User: A tryptophan sits among the hydrophobic strands of this site on phytanoyl-CoA dioxygenase from Pseudomonadota. How does a 66-residue minibinder fit there?

Target: MSAFSSFDSNHSHQPGETAQTIHRDRWAWGKHLSHLEPQFNTIWAITDFTNENGATQVVPGSTKWPDDQEIKPEQITQAEMKAGSVLIYSGSVFHGGGANNSDGDRIGINITYALGWLRQEENQYLTCPPEHAKDLSRSLQELAGYAMGQYALGYFTPPGDPGESPETVPPQYALGVREELSTYGK

Starting binder: RIRTIELDDKPIPADVLDDDDGDPFAAIVDVDDDPSIETIVAVMMKLNGDDDDDYDLRISKVQIII

Co-folded model of the target and the binder:
């Protein structure tokens, strides 16, 4: 299993780091989808999340605010939680990592979920290619993206044998999966 | 702030965070209560006020936050 890097340029969750800039995670897909909730976040606490060590800053009620809303300091609260908790919120909530003024690291795991017809932020076919994905449960294969999105997204056309026309197939075919009614809805 | 979220007739304890109008916008769930992806999705749907359980989701990214 390889560690994934974030493009977050700040060390706001390390001792002495300042807070992250408040943002919305759904902006990864631009601002054209303002009538949808394209993504939501989970933050899994490995260590305690406290105000002192940089617990996640969230702006209560901000899910439906305009994208150009100015966020004032008094609108921000911090989601404190003990190790072994999961914070869940919409990608439309204004939020950011808090400043870490403590003696230790604050450690968490961010797992985000998006609508299946959107391009995933991380290219899961490259991160978890068929030689690894075939060993996952079917549910996890689908969550990684080895399933059709909507009606017609995610198919591929493997090379055909010489003299035969190649066939377009669902992405789970790369894993050897054939048990579904996919031939029915192809 | 602590409320039970009903999922398929099963109560799930969650620490629900409300805005100033009393509307929920986030939740904290203890992992020891065995939160499956179905539980996480159901909590998110309750937070959005959406009862549609036909969400088709993908893991978009996984990152360690330090």
């Amino acid at each position: 299993m390889s560690a994934f890097s974030s493009f977050d340029s700040n060390h706001s969750h390390q001792p002495g780091e300042t807070a992250q800039t408040i943002h919305r995670d759904r902006w990864a897909w631009g601002k054209h989808l303002s009538h949808l909730e394209p993504q939501f976040n989970t933050i899994w606490a490995i260590t305690d999340f406290t105000n002192e060590n940089g617990a996640t800053q969230v702006v209560p009620g901000s899910t439906k605010w305009p994208d150009d809303q100015e966020i004032k300091p008094e609108q921000i609260t911090q989601a404190e939680m003990k190790a072994g908790s999961v914070l869940i919120y919409s990608g439309s909530v204004f939020h950011g990592g808090g400043a870490n003024n403590s003696d230790g690291d604050r450690i968490g795991i961010n797992i985000t979920y998006a609508l299946g017809w959107l391009r995933q932020e991380e290219n899961q076919y490259l991160t978890c290619p068929p030689e690894h994905a075939k060993d996952l449960s079917r549910s996890l294969q689908e969550l990684a993206g080895y399933a059709m999105g909507q009606y017609a997204l995610g198919y591929f056309t493997p090379p055909g044998d010489p003299g035969e026309s190649p066939e377009t197939v669902p992405p789970q075919y790369a894993l050897g999966v054939r048990e579904e009614l996919s031939t029915y809805g192809k | 702030r602590i409320r039970t979220i009903e999922l398929d007739d099963k109560p799930i304890p969650a620490d629900v965070l409300d805005d100033d109008d009393g509307d929920p916008f986030a939740a904290i769930v203890d992992v020891d209560d065995d939160p499956s992806i179905e539980t996480i999705v159901a909590v998110m749907m309750k937070l959005n006020g959406d009862d549609d359980d036909d969400y088709d989701l993908r893991i978009s990214k996984v990152q360690i936050i330090i």

Advisor: Binder strand 3 pairs with target V86 and I88, and strand 4 runs along target G108 to G116. From helix 1, binder I40 touches that tryptophan, W44. All structures and binding effects here are computed, with no experimental test. Each round mutates the template, the best design so far.

User: If the binder carried I40F+K61H+Q63L, would binding get stronger?

Advisor: No, it is predicted to weaken. The phenylalanine reaches target F40, T42 and Y113 but leaves I88. Histidine trades the salt bridge with target E121 for a hydrogen bond to E122, while binder L63 keeps its backbone pairing.

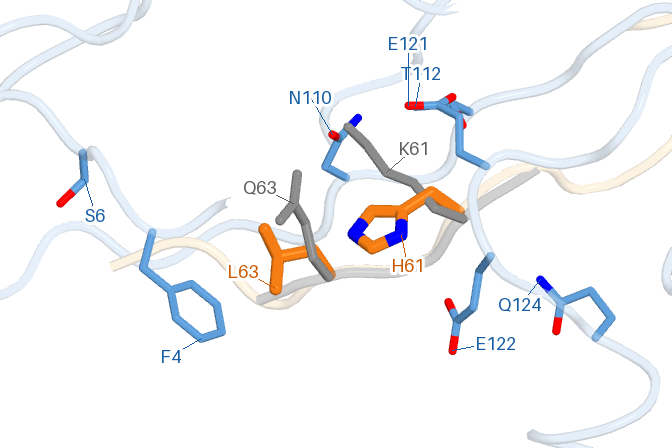
K61H+Q63L near target N110, T112 and E121, with old side chains gray, new ones orange and target residues blue. Dashes in these pictures mark polar contacts in a single prediction; the text counts only contacts that most of the models share.

User: Explain briefly how A26Y+R58N+I66S changes binding.

Advisor: It erodes predicted binding, and no reliable pose emerges. In the template, R58 lies against target G116, Q120 and L143 and hydrogen-bonds to the M148 backbone. Asparagine may be too short for that, though either other mutation could contribute.

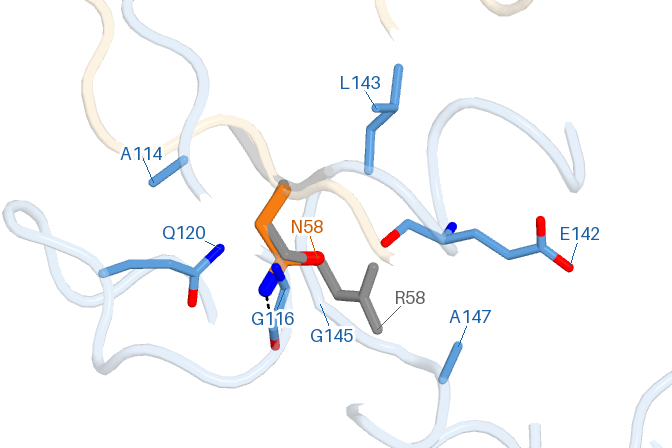
R58N near target G116, Q120 and L143.

User: True or false: A27M+K61R would outperform the template.

Advisor: False, they tie in the predictions. Methionine adds packing against target I88, and arginine forms salt bridges with target D25 as well as E121. Other contacts disappear, which may offset these gains.

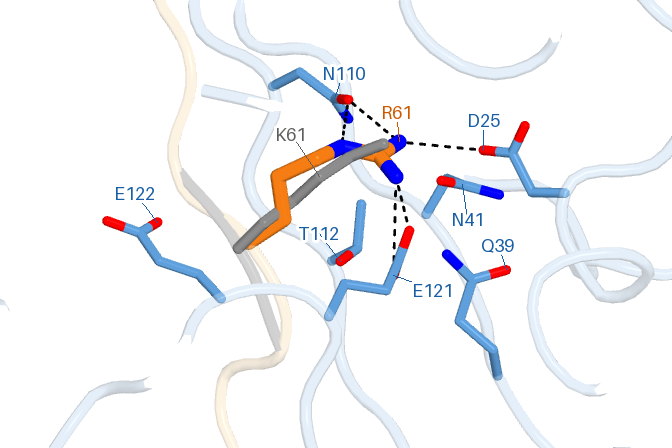
K61R near target D25, N110 and E121.

User: Does D19E+V29T+R58S bind less or more avidly than the template?

Advisor: Far less avidly, by prediction, with no dependable placement. Serine cannot match arginine's reach, and threonine adds polarity where the binder pairs with target V86. Either might hurt, as might altering binder D19 beside target P60.

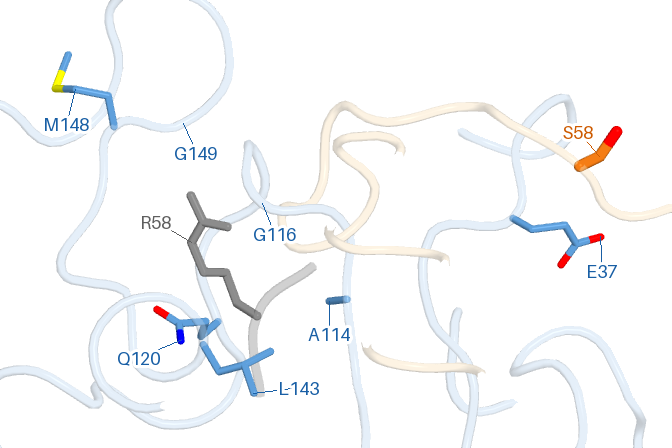
R58S, laid onto the template's pose, near target Q120, L143 and M148.

User: Would A26Y+A27G+L47W strengthen binding?

Advisor: No, weaker binding is expected, and the pose is uncertain. Binder A26 and L47 only graze target I88 in the template. Large rings may fit poorly there, or glycine's flexibility may loosen strand 3.

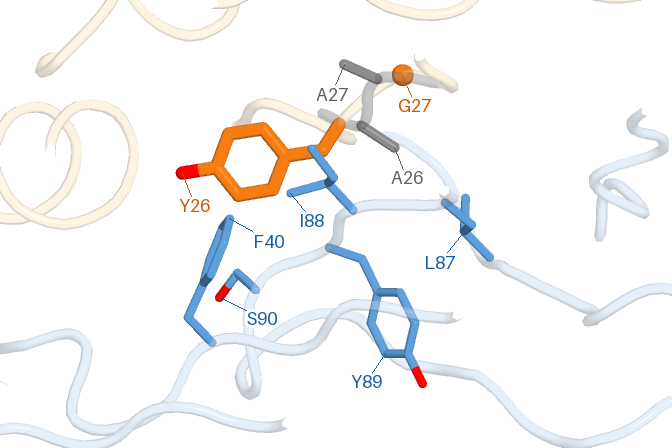
A26Y+A27G near target L87, I88 and Y89.

User: How does I37N+R58K+Q63K change binding?

Advisor: It sharply erodes modelled binding, leaving no trustworthy pose to inspect. Lysine keeps the charge of binder R58 but lacks its branched hydrogen-bonding group, and asparagine puts a polar group near target Y113 and L143. Their effects cannot be separated.

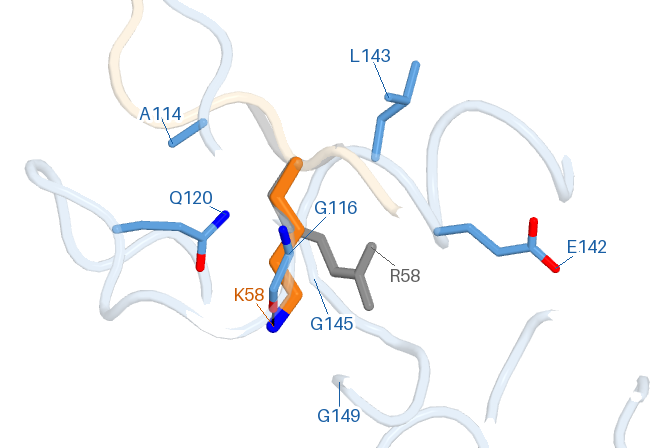
R58K near target Q120, E142 and L143.

User: True or false: A26S+V41A would beat the template.

Advisor: False, it is predicted to underperform. Serine meets target Y89, but binder position 41 loses its faint contact with target F40. The whole binder shifts, perhaps because the smaller alanine supports helix 1 less well.

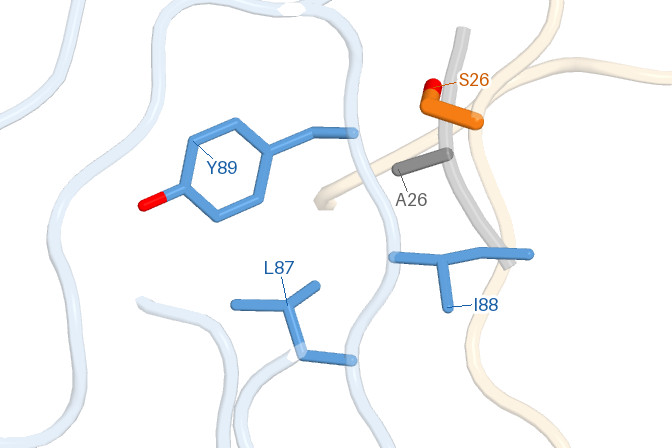
A26S beside target L87, I88 and Y89.

User: Is M44I+K61S a less or more avid binder?

Advisor: More avid, as computed, so it becomes the template. Methionine lies against target F40, I88, Y89 and S90, whereas the compact isoleucine settles against F40 and Y113. Serine gives up the salt bridge to target E121 and adds a side-chain hydrogen bond to T112. Either snugger packing or that short polar link could explain the gain.

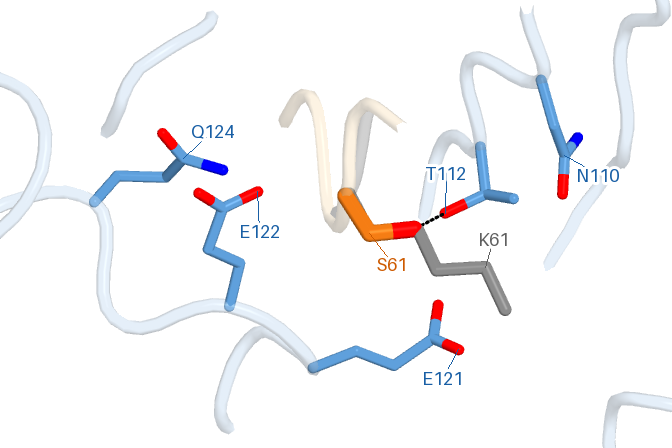
K61S near target T112 and E121.

User: If the binder also carried P24L+A26I+Q63N, would binding get stronger?

Advisor: Yes, it is predicted to strengthen, and these mutations join the template. Where alanine touches target Y89, isoleucine also covers V58, P60 and V93. Filling this hydrophobic patch plausibly helps, though the mutation is not tested alone. Binder L24 only brushes the target, and N63 retains the backbone bond to target N110.

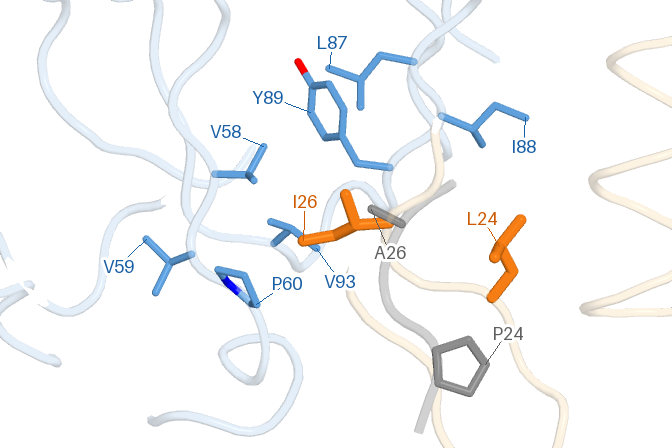
P24L+A26I near target V58, P60, Y89 and V93.

User: Explain what G22K+I37P does to binding.

Advisor: It greatly erodes predicted binding. Binder I37 nestles against target I111, Y113 and L140. Proline keeps L140 and gains W44 and a backbone bond to Y113, but loses the other packing. Binder position 22 has no lasting target contact either way.

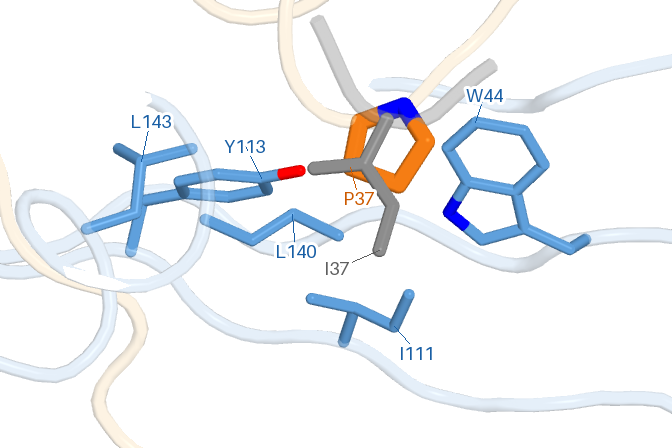
I37P near target W44, I111, Y113 and L140.

User: True or false: D23V+I65L would outperform the template.

Advisor: False, a tie is predicted, so the template stays. Binder position 23 remains off the interface. Leucine keeps target I43 and G108 while exchanging H11 for N110, suggesting that either aliphatic shape fits.

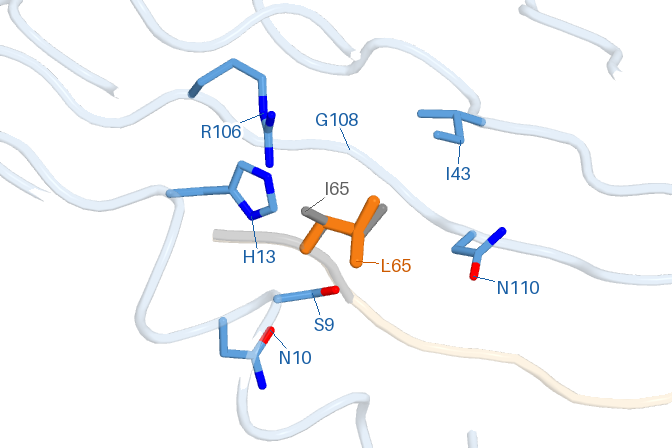
I65L near target I43, G108 and N110.

User: Does G22K+I65L bind less or more avidly?

Advisor: Far less avidly, the predictions say. Leucine makes the same contacts as in the previous round, so suspicion falls on G22K. The lysine makes no stable target contact to explain this, but the binder's loop may need glycine's flexibility.

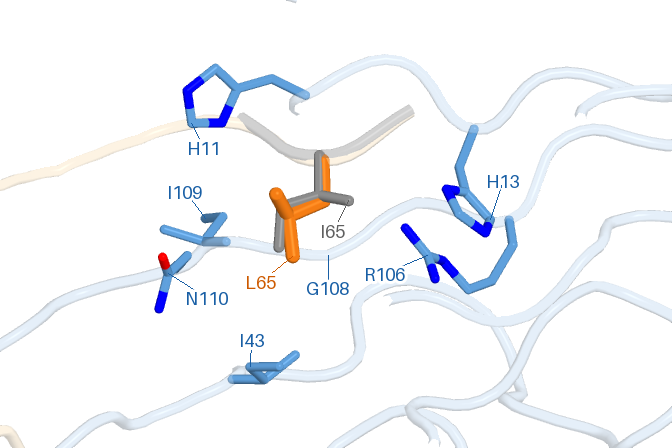
I65L near target H11, I43 and N110.

User: Would binding get stronger with I37P+R58S?

Advisor: No, it is expected to weaken greatly. Proline loses the isoleucine's hydrophobic packing. Serine still pairs with target A114 and touches Q120, but loses G116, L143 and the hydrogen bonds to the E142 and M148 backbones. Both substitutions may matter.

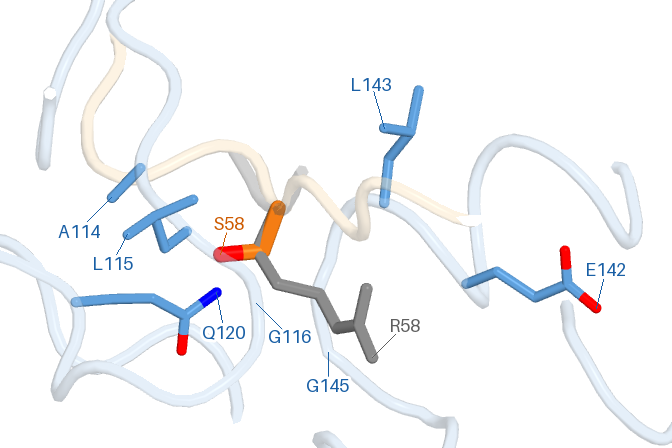
R58S near target A114, Q120 and L143.

User: How does I28Y+D56E+I66V change binding?

Advisor: It severely erodes computed binding. Tyrosine keeps target A79, M81 and L87 as neighbors, and glutamate adds a bond to the target Q150 backbone. Valine loses backbone pairing with target H13. These modest changes do not readily explain so large a drop.

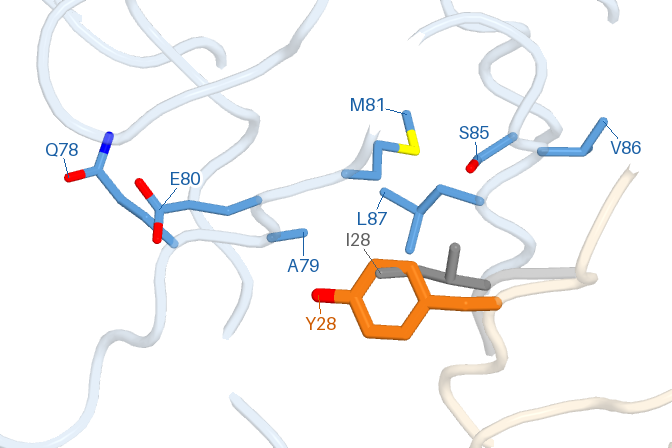
I28Y near target A79, M81 and L87.

User: True or false: E38T+N48Q would bind better than the template.

Advisor: False, it underperforms in the predictions. Threonine loses the glutamate's hydrogen bond to target S139, probably for lack of reach. Glutamine still touches target F40, while binder I44 slips away from target I88.

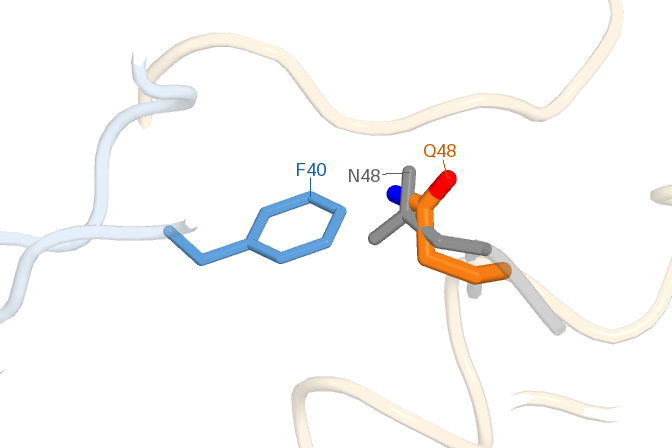
N48Q beside target F40.

User: Would F25E+D32N bind less or more avidly?

Advisor: Less avidly, as modelled. Glutamate adds hydrogen bonds to target G61 and T63, and asparagine scarcely reaches target G84. However, binder I26 leaves target Y89, and binder D18 leaves target P60 and G61. The new polar contacts may not repay those losses.

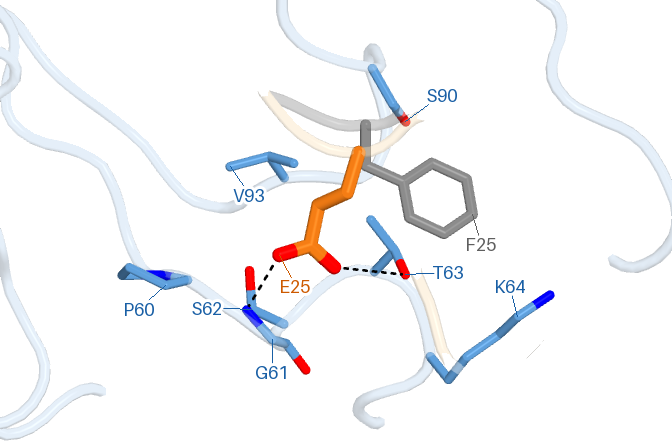
F25E near target G61, T63 and V93.

User: If the binder carried V31A+V41E, would it bind more strongly?

Advisor: No, predicted binding weakens. Alanine gains contacts with target K82 and S85, but glutamate keeps only Y113 of the valine's target partners, Y113 and L143. Binder I37 also loses target I111 and L140, suggesting that charge disturbs this hydrophobic patch.

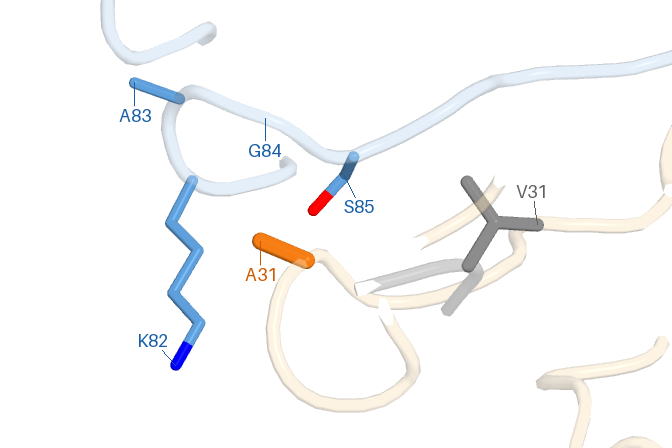
V31A near target K82, G84 and S85, with the old binder laid onto the new pose.

User: Which design is best overall, and what does this target want?

Advisor: The best carries P24L+A26I+M44I+K61S+Q63N and is predicted to bind far better than the start, with a confidently modelled interface.

Final binder: RIRTIELDDKPIPADVLDDDDGDLFIAIVDVDDDPSIETIVAVIMKLNGDDDDDYDLRISSVNIII

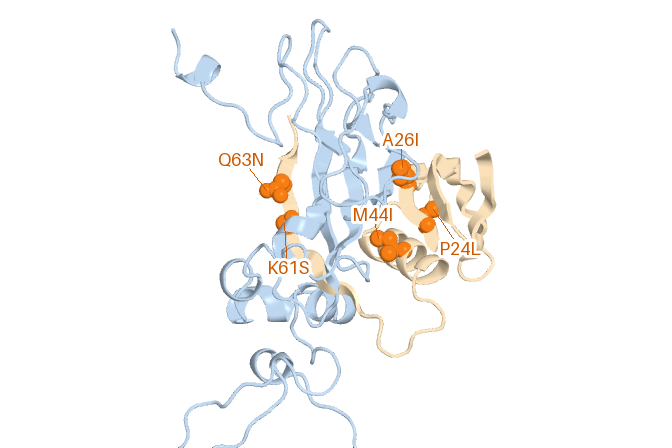
The whole final complex, with the target pale blue, the binder pale orange and side chains that differ from the start as orange spheres.

The predictions favor two binder strands pairing with the target's backbone, supported by a hydrophobic helix face. On strand 3, they favor aliphatic I26 against target V58, P60, Y89 and V93, and binder I28 against target M81 and L87. On the helix, branched I37, I40, V41 and I44 cover the surface around target F40, W44, Y113 and L143.

On strand 4, they favor arginine at 58 to reach the target's backbone, small polar residues at 60 and 61, and isoleucine or leucine at 65. Extra salt bridges do not guarantee a predicted gain.

They disfavor replacing binder R58 and introducing lysine at 22, proline or asparagine at 37, or alanine or glutamate at 41. Because the mutations come in groups, each single-position preference remains an inference.